The target is RelE, the toxin of a bacterial toxin-antitoxin addiction module.

Target sequence: MRVIALSTLKACWENNQALMDAREPALAWYRHVQKANWSTPADVKRDFRNASILRDGRVVFNIAGNKYRLVVWINYAYRVVYIRFIGTHAQYDAIDAQTI

The binder is a nanobody of 126 residues, starting from this sequence: EVQLQASGGGLVQAGGSLRLSCAASGRTFSRTPMAWFRQAPGKEREFVTAIVSSGSRASYTDSVKGRFTISRDNAKNTVYLEMNSLKPEDTAVYYCATPDLRKILIGFLPETFAYWGQGTQVTVSS

Structure prediction before any mutation:
């Protein structure tokens, strides 16, 4: 999959010390997804069984256990993953993963 | 484009209450989360609370949990902050803000918010 974008994901910890422990887990997620060939939500769930599958290509990943949420929008036809949100579990409660 | 107008600040005694309002104009108010930030003199702007676009869920910083309540009225394009049991450490300029939905949101960092209201001063005397 093509992930849009690694530089945006890196800004998470490069500009915020509070998210520094997300760095290695988020990069591990990125490297896996970059090599993945997801055609359906079932493929995502097979690779990340704790992922939440939403409507319209939206997926929520757990990063560093339950510490962080990563929200993406997946276009399976073009094999693209758009990063929409990364934050703590508490911060995730104040956003709508379906529309962010 | 969104224009935000925060109001309702003032001087109150410790233990008192205030209600802040943030009126929004623009076409996407009902589709965006809204947040309150505050800035005390000589300090960085800090997150206070946020509410989802529907109004059904909110997040609070630990220091205000149980004392502050965020709500929104999408028919009036307005967000409210009910502040109860106010403490001198709540003294700050309070700002309402909304993110740019085209950008990634990284936690509730002020840098990820695109639109800001003018602040309203809240002063809590002992």
């Amino acid at each position: 999959m093509r992930v849009i974008a690694l530089s945006t994901l890196k800004a998470c910890w490069e500009n915020n010390q509070a998210l520094m422990d997300a760095r290695e887990p988020a990069l591990a997620w990125y490297r896996h997804v970059q090599k993945a060939n997801w055609s359906t939500p079932a493929d995502v769930k097979r690779d990340f069984r704790n992922a939440s599958i939403l409507r319209d290509g939206r997926v929520v990943f757990n990063i560093a256990g339950n510490k962080y949420r990563l929200v993406v929008w997946i276009n399976y036809a073009y094999r693209v993953v758009y990063i929409r949100f990364i934050g703590t579990h508490a911060q995730y409660d104040a956003i709508d993963a379906q529309t962010i | 484009e969104v224009q935000l107008q925060a109001s309702g600040g003032g001087l109150v005694q410790a233990g008192g209450s205030l209600r802040l309002s943030c009126a929004a104009s623009g076409r996407t108010f009902s589709r965006t989360p809204m947040a309150w930030f505050r800035q005390a003199p000589g300090k960085e702007r800090e997150f206070v609370t946020a509410i989802v676009s529907s109004g059904s869920r909110a997040s609070y910083t630990d220091s205000v949990k149980g004392r502050f309540t965020i709500s929104r009225d999408n028919a009036k394009n307005t967000v409210y902050l009910e502040m109860n049991s106010l403490k001198p450490e709540d003294t700050a300029v309070y700002y309402c803000a909304t993110p740019d939905l085209r950008k990634i949101l990284i936690g509730f960092l002020p840098e990820t918010f695109a639109y800001w209201g003018q602040g309203t001063q809240v002063t809590v005397s002992s």

Numbering runs sequentially along each chain and follows no antibody scheme. The site on RelE spans a helix carrying Thr8 to Asn15, a strand from Ile83 to Ile86, and a helix and loop from Ala90 to Ile100. The nanobody's CDR3 lies along the strand, while its CDR2 meets the stretch from Ala90 to Ile95.

All structures and outcomes here come from computation rather than measurement. Each mutant is compared with the parent, the leading design at that point, and every edit is in the nanobody.

## Thr112 to Arg

With Thr112 changed to Arg in CDR3, the modelled interface deteriorates. The threonine has no stable contact with RelE, and the mutant cannot be placed reliably, so the contacts offer no explanation. The parent stays.

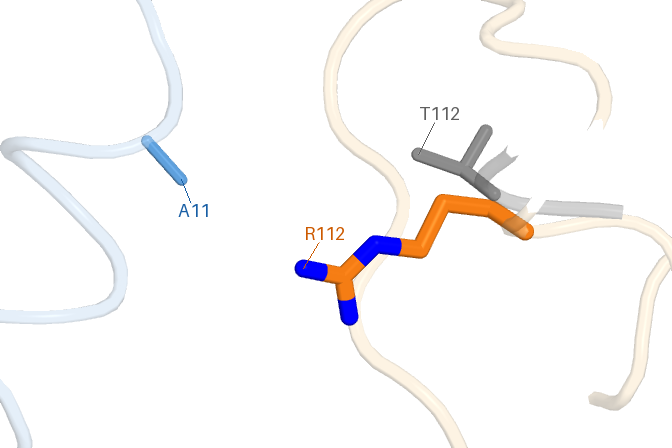
Thr112 to Arg near target Ala11, with the old side chain gray, the new one orange and the target's residues blue. In every panel, a dashed line is a polar contact in that particular model; the text follows the consensus of the predictions, so the two can differ.

## Edits at 59, 104 and 105

Ser59 to Trp, Ile104 to Asn and Leu105 to Phe give a mutant predicted to bind more weakly, with no dependable pose. In the parent, Ser59 hydrogen-bonds to the backbone of RelE's Ala90, and Ile104 rests against its Thr8, Ile83 and Arg84. Leu105 makes backbone hydrogen bonds with target Arg84 and Ile86 and touches Phe85. Added bulk or lost nonpolar contact could be responsible, and all three edits are dropped.

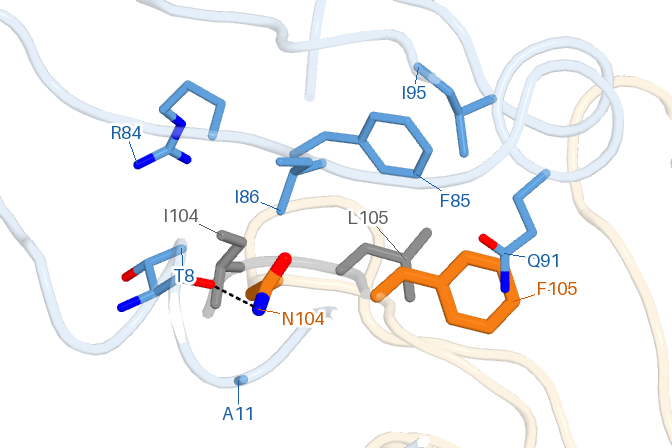
Leu105 to Phe and Ile104 to Asn, near target Thr8, Arg84, Phe85 and Ile86.

## Ala50 to Val

Computed binding goes down when Ala50 in CDR2 becomes Val. The alanine just grazes RelE's Ala94, so a branched side chain may lack room, though the mutant's placement is too uncertain to tell. Alanine is kept.

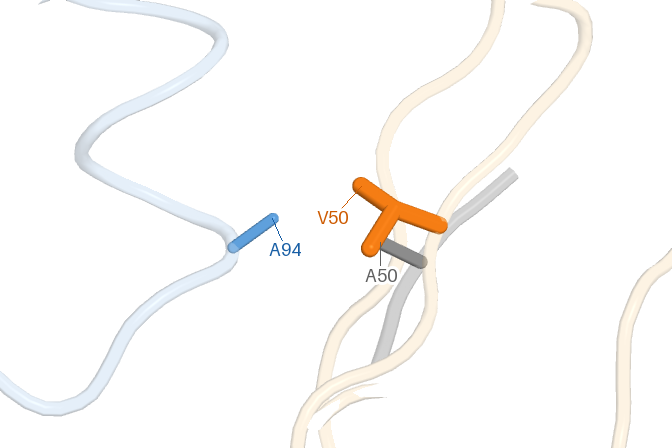
Ala50 to Val beside target Ala94.

## Edits at 50 and 53

Ala50 to Val returns with Ser53 to Phe, and the modelled interface deteriorates, again without a reliable pose. Ser53, also in CDR2, has no consistent target contact in the parent. Valine alone is already unfavorable, so this says little about phenylalanine. Neither edit is kept.

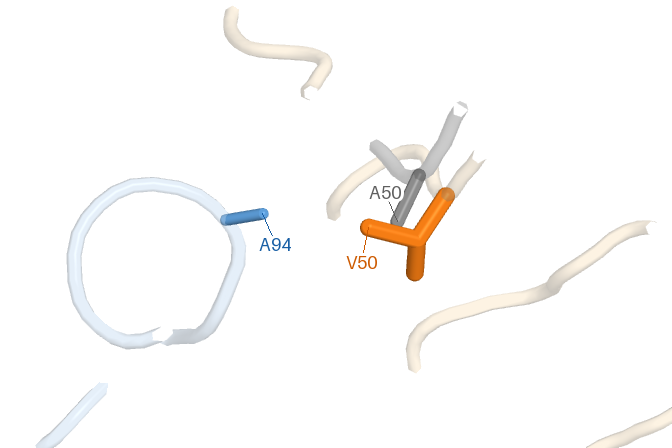
The Ala50 to Val edit of this double mutant, beside target Ala94.

## Val52 to Arg

Changing Val52 to Arg in CDR2 makes computed binding go up. Valine lies against RelE's Ala94 and Ile95. Arginine keeps those contacts and adds hydrogen bonds to the backbone of Asp93 and Ile95, plus a backbone-to-backbone bond with Ala94. The nanobody's Arg57 gives up its own bonds to that backbone and forms a salt bridge with target Asp93, while the nanobody's Pro33 reaches target Ile100.

Arginine probably suits this spot because its long stem supplies nonpolar contact and its tip donates hydrogen bonds to exposed carbonyls. This mutant becomes the parent.

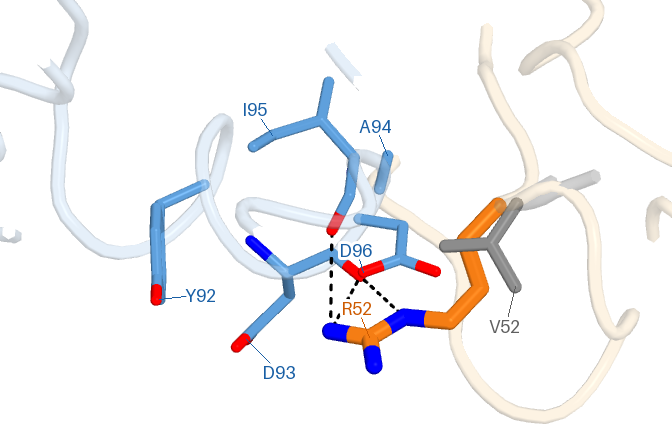
Val52 to Arg, with target Asp93, Ala94 and Ile95.

## Ile104 to Leu

The mutant carrying Ile104 to Leu in CDR3 is predicted to bind more weakly. Leucine keeps isoleucine's contacts with RelE's Thr8, Ile83 and Arg84 and adds Phe85, and the neighboring Leu105 gains target Ile100. However, the nanobody's Ile106 loses target Ile86, and its Pro33 loses Ile100. The different branching may shift the loop, so that a local gain costs contact elsewhere. The parent is unchanged.

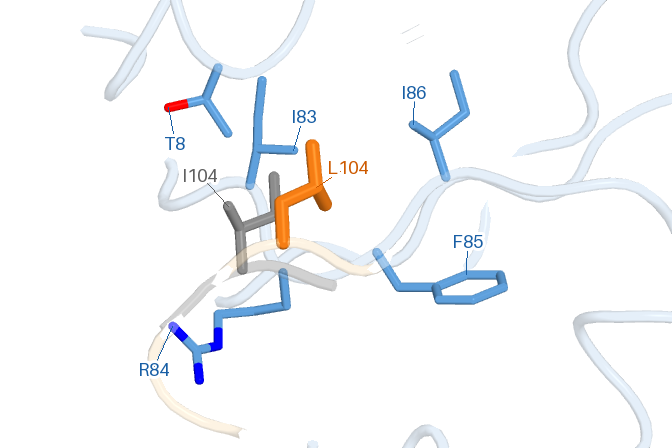
Ile104 to Leu, with target Thr8, Ile83, Arg84 and Phe85.

## Edits at 53, 106 and 107

After Ser53 to Gly, Ile106 to Tyr and Gly107 to Tyr, computed binding goes down sharply and no trustworthy pose emerges. In the parent, Ser53 only brushes RelE's Asp96. Ile106 nestles against target Ala11, Cys12 and Ile86, and Gly107 shares a backbone hydrogen bond with Ile86. Two large rings plausibly crowd this close approach, but the edits cannot be judged separately. All are discarded.

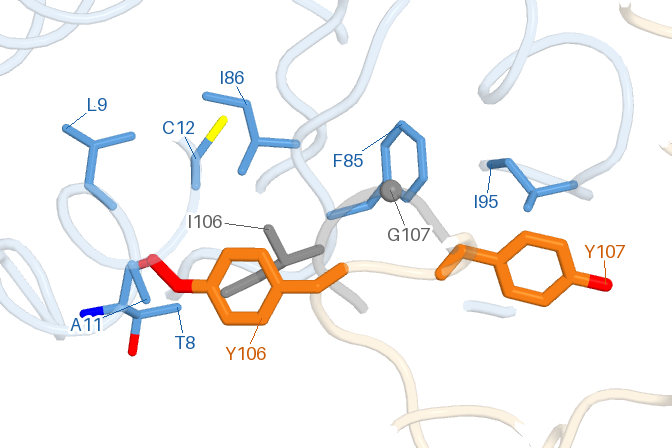
Ile106 to Tyr and Gly107 to Tyr, near target Ala11, Cys12 and Ile86.

## Met34 to Ile

Met34 to Ile in CDR1 leaves the modelled interface essentially unchanged. Neither side chain makes lasting contact with RelE, which fits a neutral result. The parent keeps methionine.

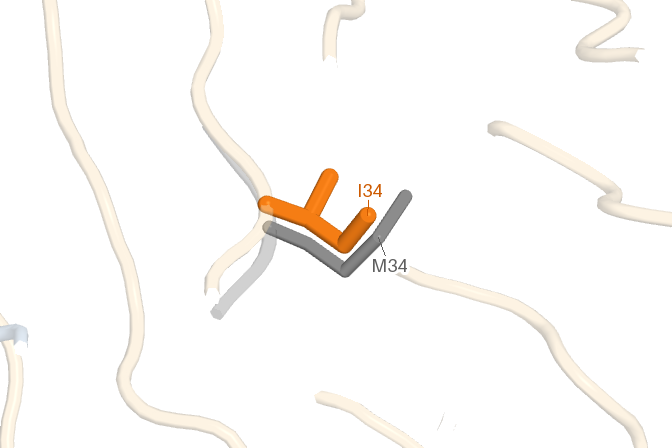
Met34 to Ile, with no target residue close enough to be drawn.

## Edits at 104, 105 and 112

With Ile104 to Pro, Leu105 to Ile and Thr112 to Arg, the modelled interface improves. Proline retains RelE's Thr8 and Arg84 but lets go of Ile83. Ile105 preserves the backbone bonds to target Arg84 and Ile86 and the contact with Phe85, and adds Ile100, which the nanobody's Pro33 releases. Arg112 lightly touches target Ala11 and Asn15. The nanobody's Ile106 also gains target Thr8, and its Leu109 gains Asn15.

Proline restricts the backbone and isoleucine favors extended conformations, so the pair may steady the loop along the strand, though no single edit can be credited. Arg112, unfavorable alone in the starting design, passes into the new parent with the other two.

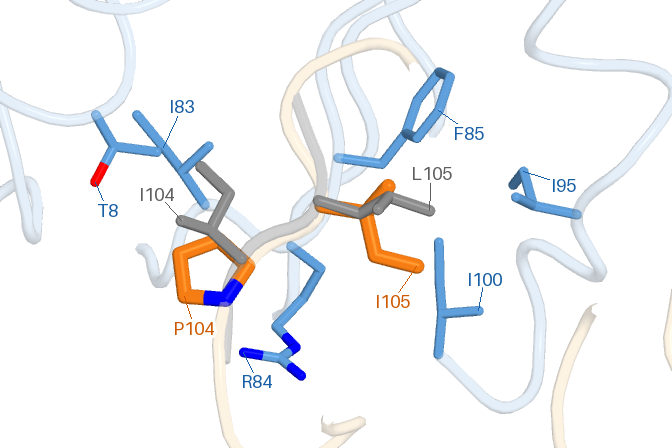
Leu105 to Ile and Ile104 to Pro, with target Thr8, Arg84, Phe85 and Ile100.

## Edits at 105 and 109

Combining Ile105 to Ala with Leu109 to Asp lowers computed binding. Alanine keeps the backbone bonds and the contact with RelE's Ile100 but no longer reaches Phe85. Aspartate replaces leucine's packing against target Asn15 with a hydrogen bond. That bond may not repay the lost nonpolar contact and the cost of stripping water from a charged group. Both edits are set aside.

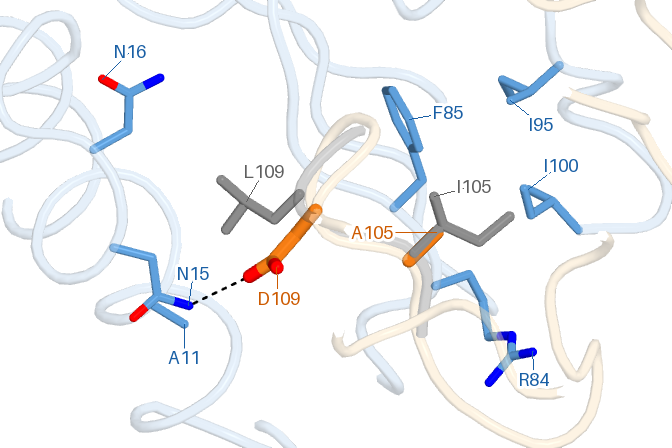
Ile105 to Ala and Leu109 to Asp, with target Asn15, Phe85 and Ile100.

## Phe113 to Met

When Phe113 in CDR3 becomes Met, the nanobody is predicted to bind more tightly. Neither residue makes stable contact with RelE, so the contacts do not explain the gain, although an effect on loop shape is possible. Met113 is carried forward.

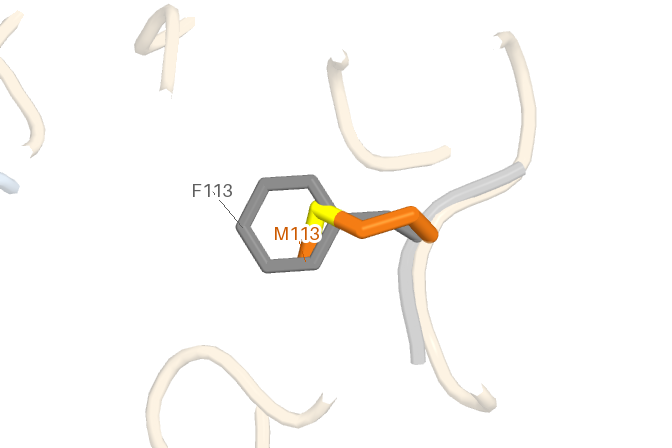
Phe113 to Met, with no target residue near enough to show.

## Edits at 59 and 102

Ser59 to Asp and Arg102 to Thr leave computed binding about level. Position 59 trades its hydrogen bond to the backbone of RelE's Ala90 for packing against Ala90 and Gln91. Position 102 only skims target Arg84 in either form, and the nanobody's Ile105 picks up target Ile95. The serine's bond appears replaceable in this setting, but the parent stays.

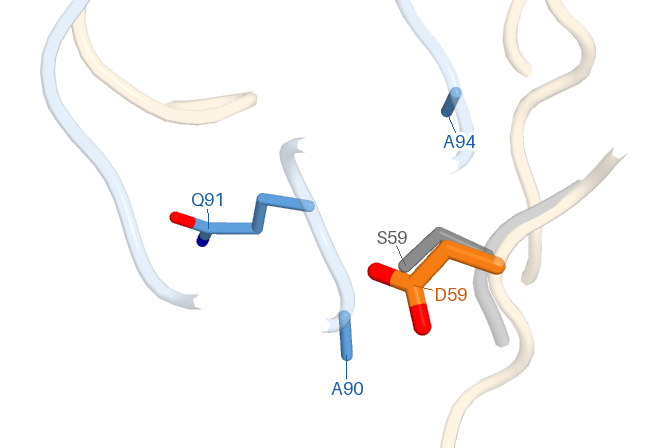
Ser59 to Asp, with target Ala90, Gln91 and Ala94.

## Edits at 109 and 114

The modelled interface improves with Leu109 to Tyr and Ala114 to Gly, both in CDR3. Where leucine leans on RelE's Asn15, tyrosine hydrogen-bonds to Asn16 and Gln91. Position 114 has no lasting target contact before or after, and the nanobody's Ile106 loses target Cys12. Tyrosine's reach and hydroxyl seem well matched to the two amide side chains, though the glycine may contribute indirectly. Both edits enter the parent.

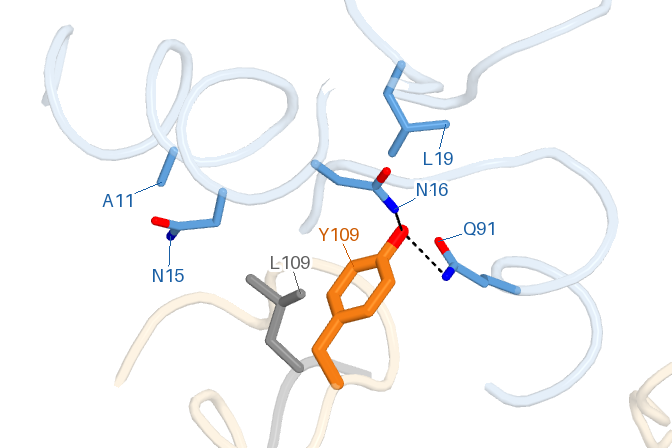
Leu109 to Tyr, with target Asn15, Asn16 and Gln91.

## Phe108 to Ala

Replacing Phe108 with Ala in CDR3 makes computed binding go down steeply, and the mutant has no reliable placement. In the parent, the ring lies against RelE's Gln91, Ala94 and Ile95, a surface that a methyl group could hardly cover. As this is the only edit, it is good evidence that the ring anchors the modelled complex. Phenylalanine stays.

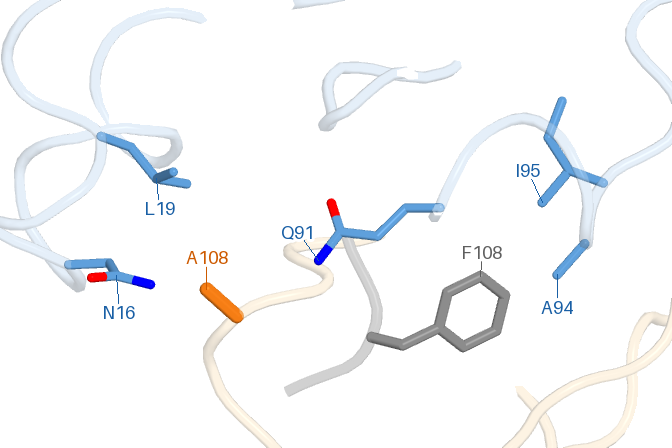
Phe108 to Ala, laid onto the parent's pose, with target Gln91, Ala94 and Ile95.

## Edits at 53, 102 and 104

A mutant with Ser53 to Ala, Arg102 to Asn and Pro104 to Arg is predicted to bind much more weakly, and its pose is uncertain. The parent's Ser53 grazes RelE's Asp96 and Thr99, and Arg102 grazes its Arg84. Pro104 is more engaged, by now touching target Thr8, Ile83 and Arg84. A long, positive side chain beside Arg84 is a plausible cause, though it is not tested alone. None of the edits is kept.

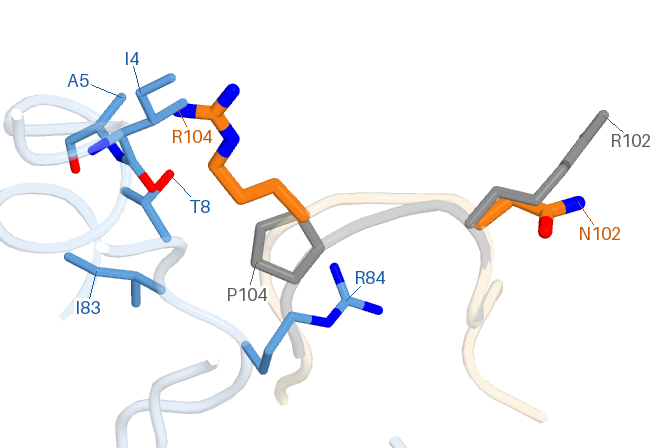
Pro104 to Arg and Arg102 to Asn, laid onto the parent's pose, with target Thr8, Ile83 and Arg84.

## Ile106 to Leu

Ile106 to Leu makes the modelled interface deteriorate severely. Isoleucine fits against RelE's Thr8, Ala11 and Ile86, whereas leucine retains only Ala11. The nanobody's Gly107 also loses its backbone bond to target Ile86, and its Phe108 loses Gln91. The two side chains are isomers, so shape is the likely issue: branching next to the backbone may both fill this spot and hold the loop in register. Isoleucine remains.

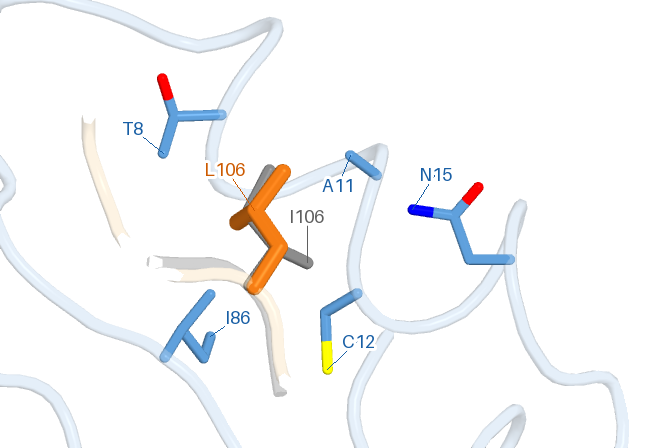
Ile106 to Leu, with target Thr8, Ala11 and Ile86.

## Edits at 107, 109 and 112

Computed binding falls a long way with Gly107 to Pro, Tyr109 to Gly and Arg112 to Asn, and no dependable pose is found. Proline has no backbone NH and restricts the chain, which could break Gly107's bond with RelE's Ile86. Glycine cannot reproduce tyrosine's bonds to target Asn16 and Gln91, while Arg112 has only slight contacts with target Ala11 and Asn15 to lose. Their separate effects are unknown, and the parent stands.

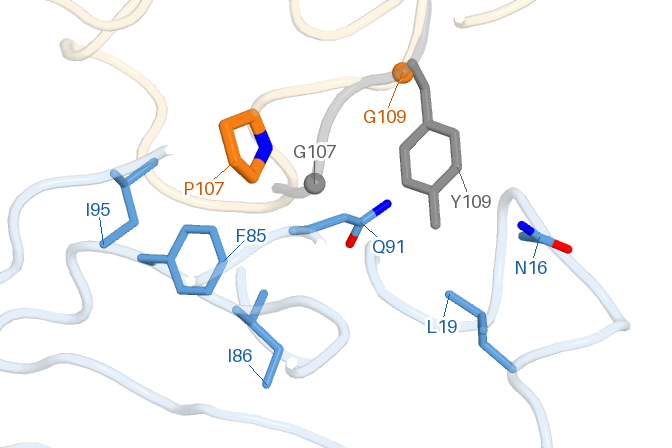
Gly107 to Pro and Tyr109 to Gly, laid onto the parent's pose, with target Asn16, Ile86 and Gln91.

## Edits at 52, 53 and 109

With Arg52 to Tyr, Ser53 to Arg and Tyr109 to Ala, the nanobody is predicted to bind far more weakly. Tyr52 touches RelE's Ala94, Ile95 and Asp96 but lacks arginine's hydrogen bonds to the backbone of Asp93 and Ile95. Ala109 loses the bonds to target Asn16 and Gln91. Arg53 turns a glancing contact with target Asp96 into a salt bridge, and the nanobody's Arg57 regains a bond to the Asp93 backbone. These gains apparently cannot offset the losses, and the edits are dropped.

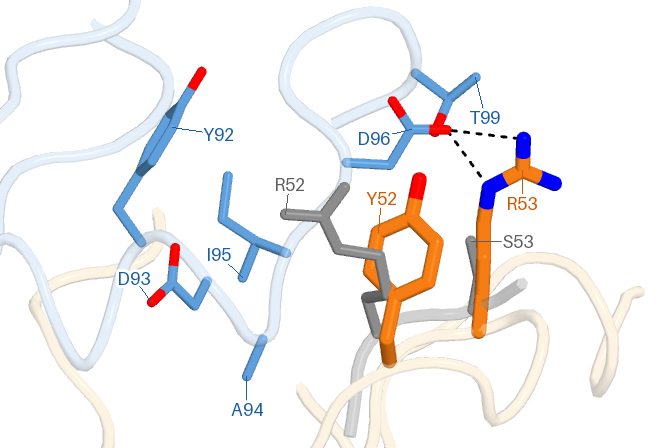
Arg52 to Tyr and Ser53 to Arg, with target Asp93, Ala94, Ile95 and Asp96.

## What RelE asks of a binder

The best design carries Arg52, Pro104, Ile105, Tyr109, Arg112, Met113 and Gly114. Its interface is modelled with confidence, and it is predicted to bind far more tightly than the starting nanobody.

Final sequence: EVQLQASGGGLVQAGGSLRLSCAASGRTFSRTPMAWFRQAPGKEREFVTAIRSSGSRASYTDSVKGRFTISRDNAKNTVYLEMNSLKPEDTAVYYCATPDLRKPIIGFYPERMGYWGQGTQVTVSS

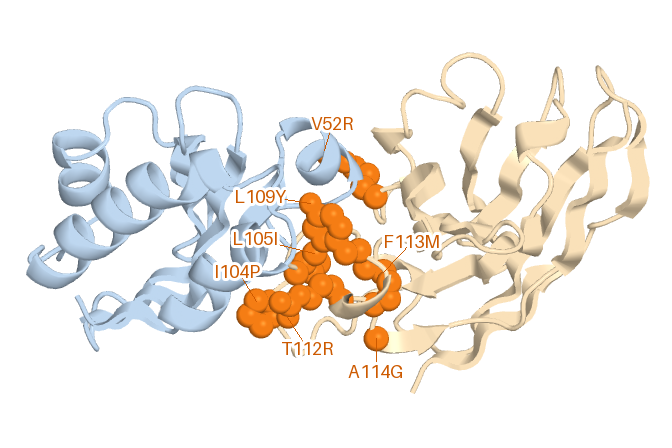
The whole final complex, with the target pale blue, the binder pale orange and the side chains that differ from the start as orange spheres.

The predictions favor a CDR3 that pairs with RelE's strand, using the backbones of Leu101, Ile105 and Gly107 to bond with target Arg84 and Ile86. Around those bonds they favor precisely shaped nonpolar side chains: compact Pro104 by target Thr8 and Ile83, Ile105 on Phe85 and Ile100, Ile106 against Thr8, Ala11 and Ile86, and the Phe108 ring over Gln91, Ala94 and Ile95. Single edits give the firmest support for Ile106 and Phe108.

On the polar flanks, the models prefer Arg52 bonding to the backbone of target Asp93 and Ile95, with Arg57 free to form a salt bridge to Asp93. Tyr109, gained together with Gly114, links target Asn16 and Gln91. Met113 is favored for reasons the contacts leave open, while positions 34, 59 and 102 tolerate some change.

The predictions argue against shrinking Phe108, putting valine at 50, or treating leucine as equivalent to isoleucine at 104 or 106. Less directly, from combined edits, they also discourage replacing Gly107, placing polar or charged residues at 104, and giving up the hydrogen bonds of Arg52 and Tyr109.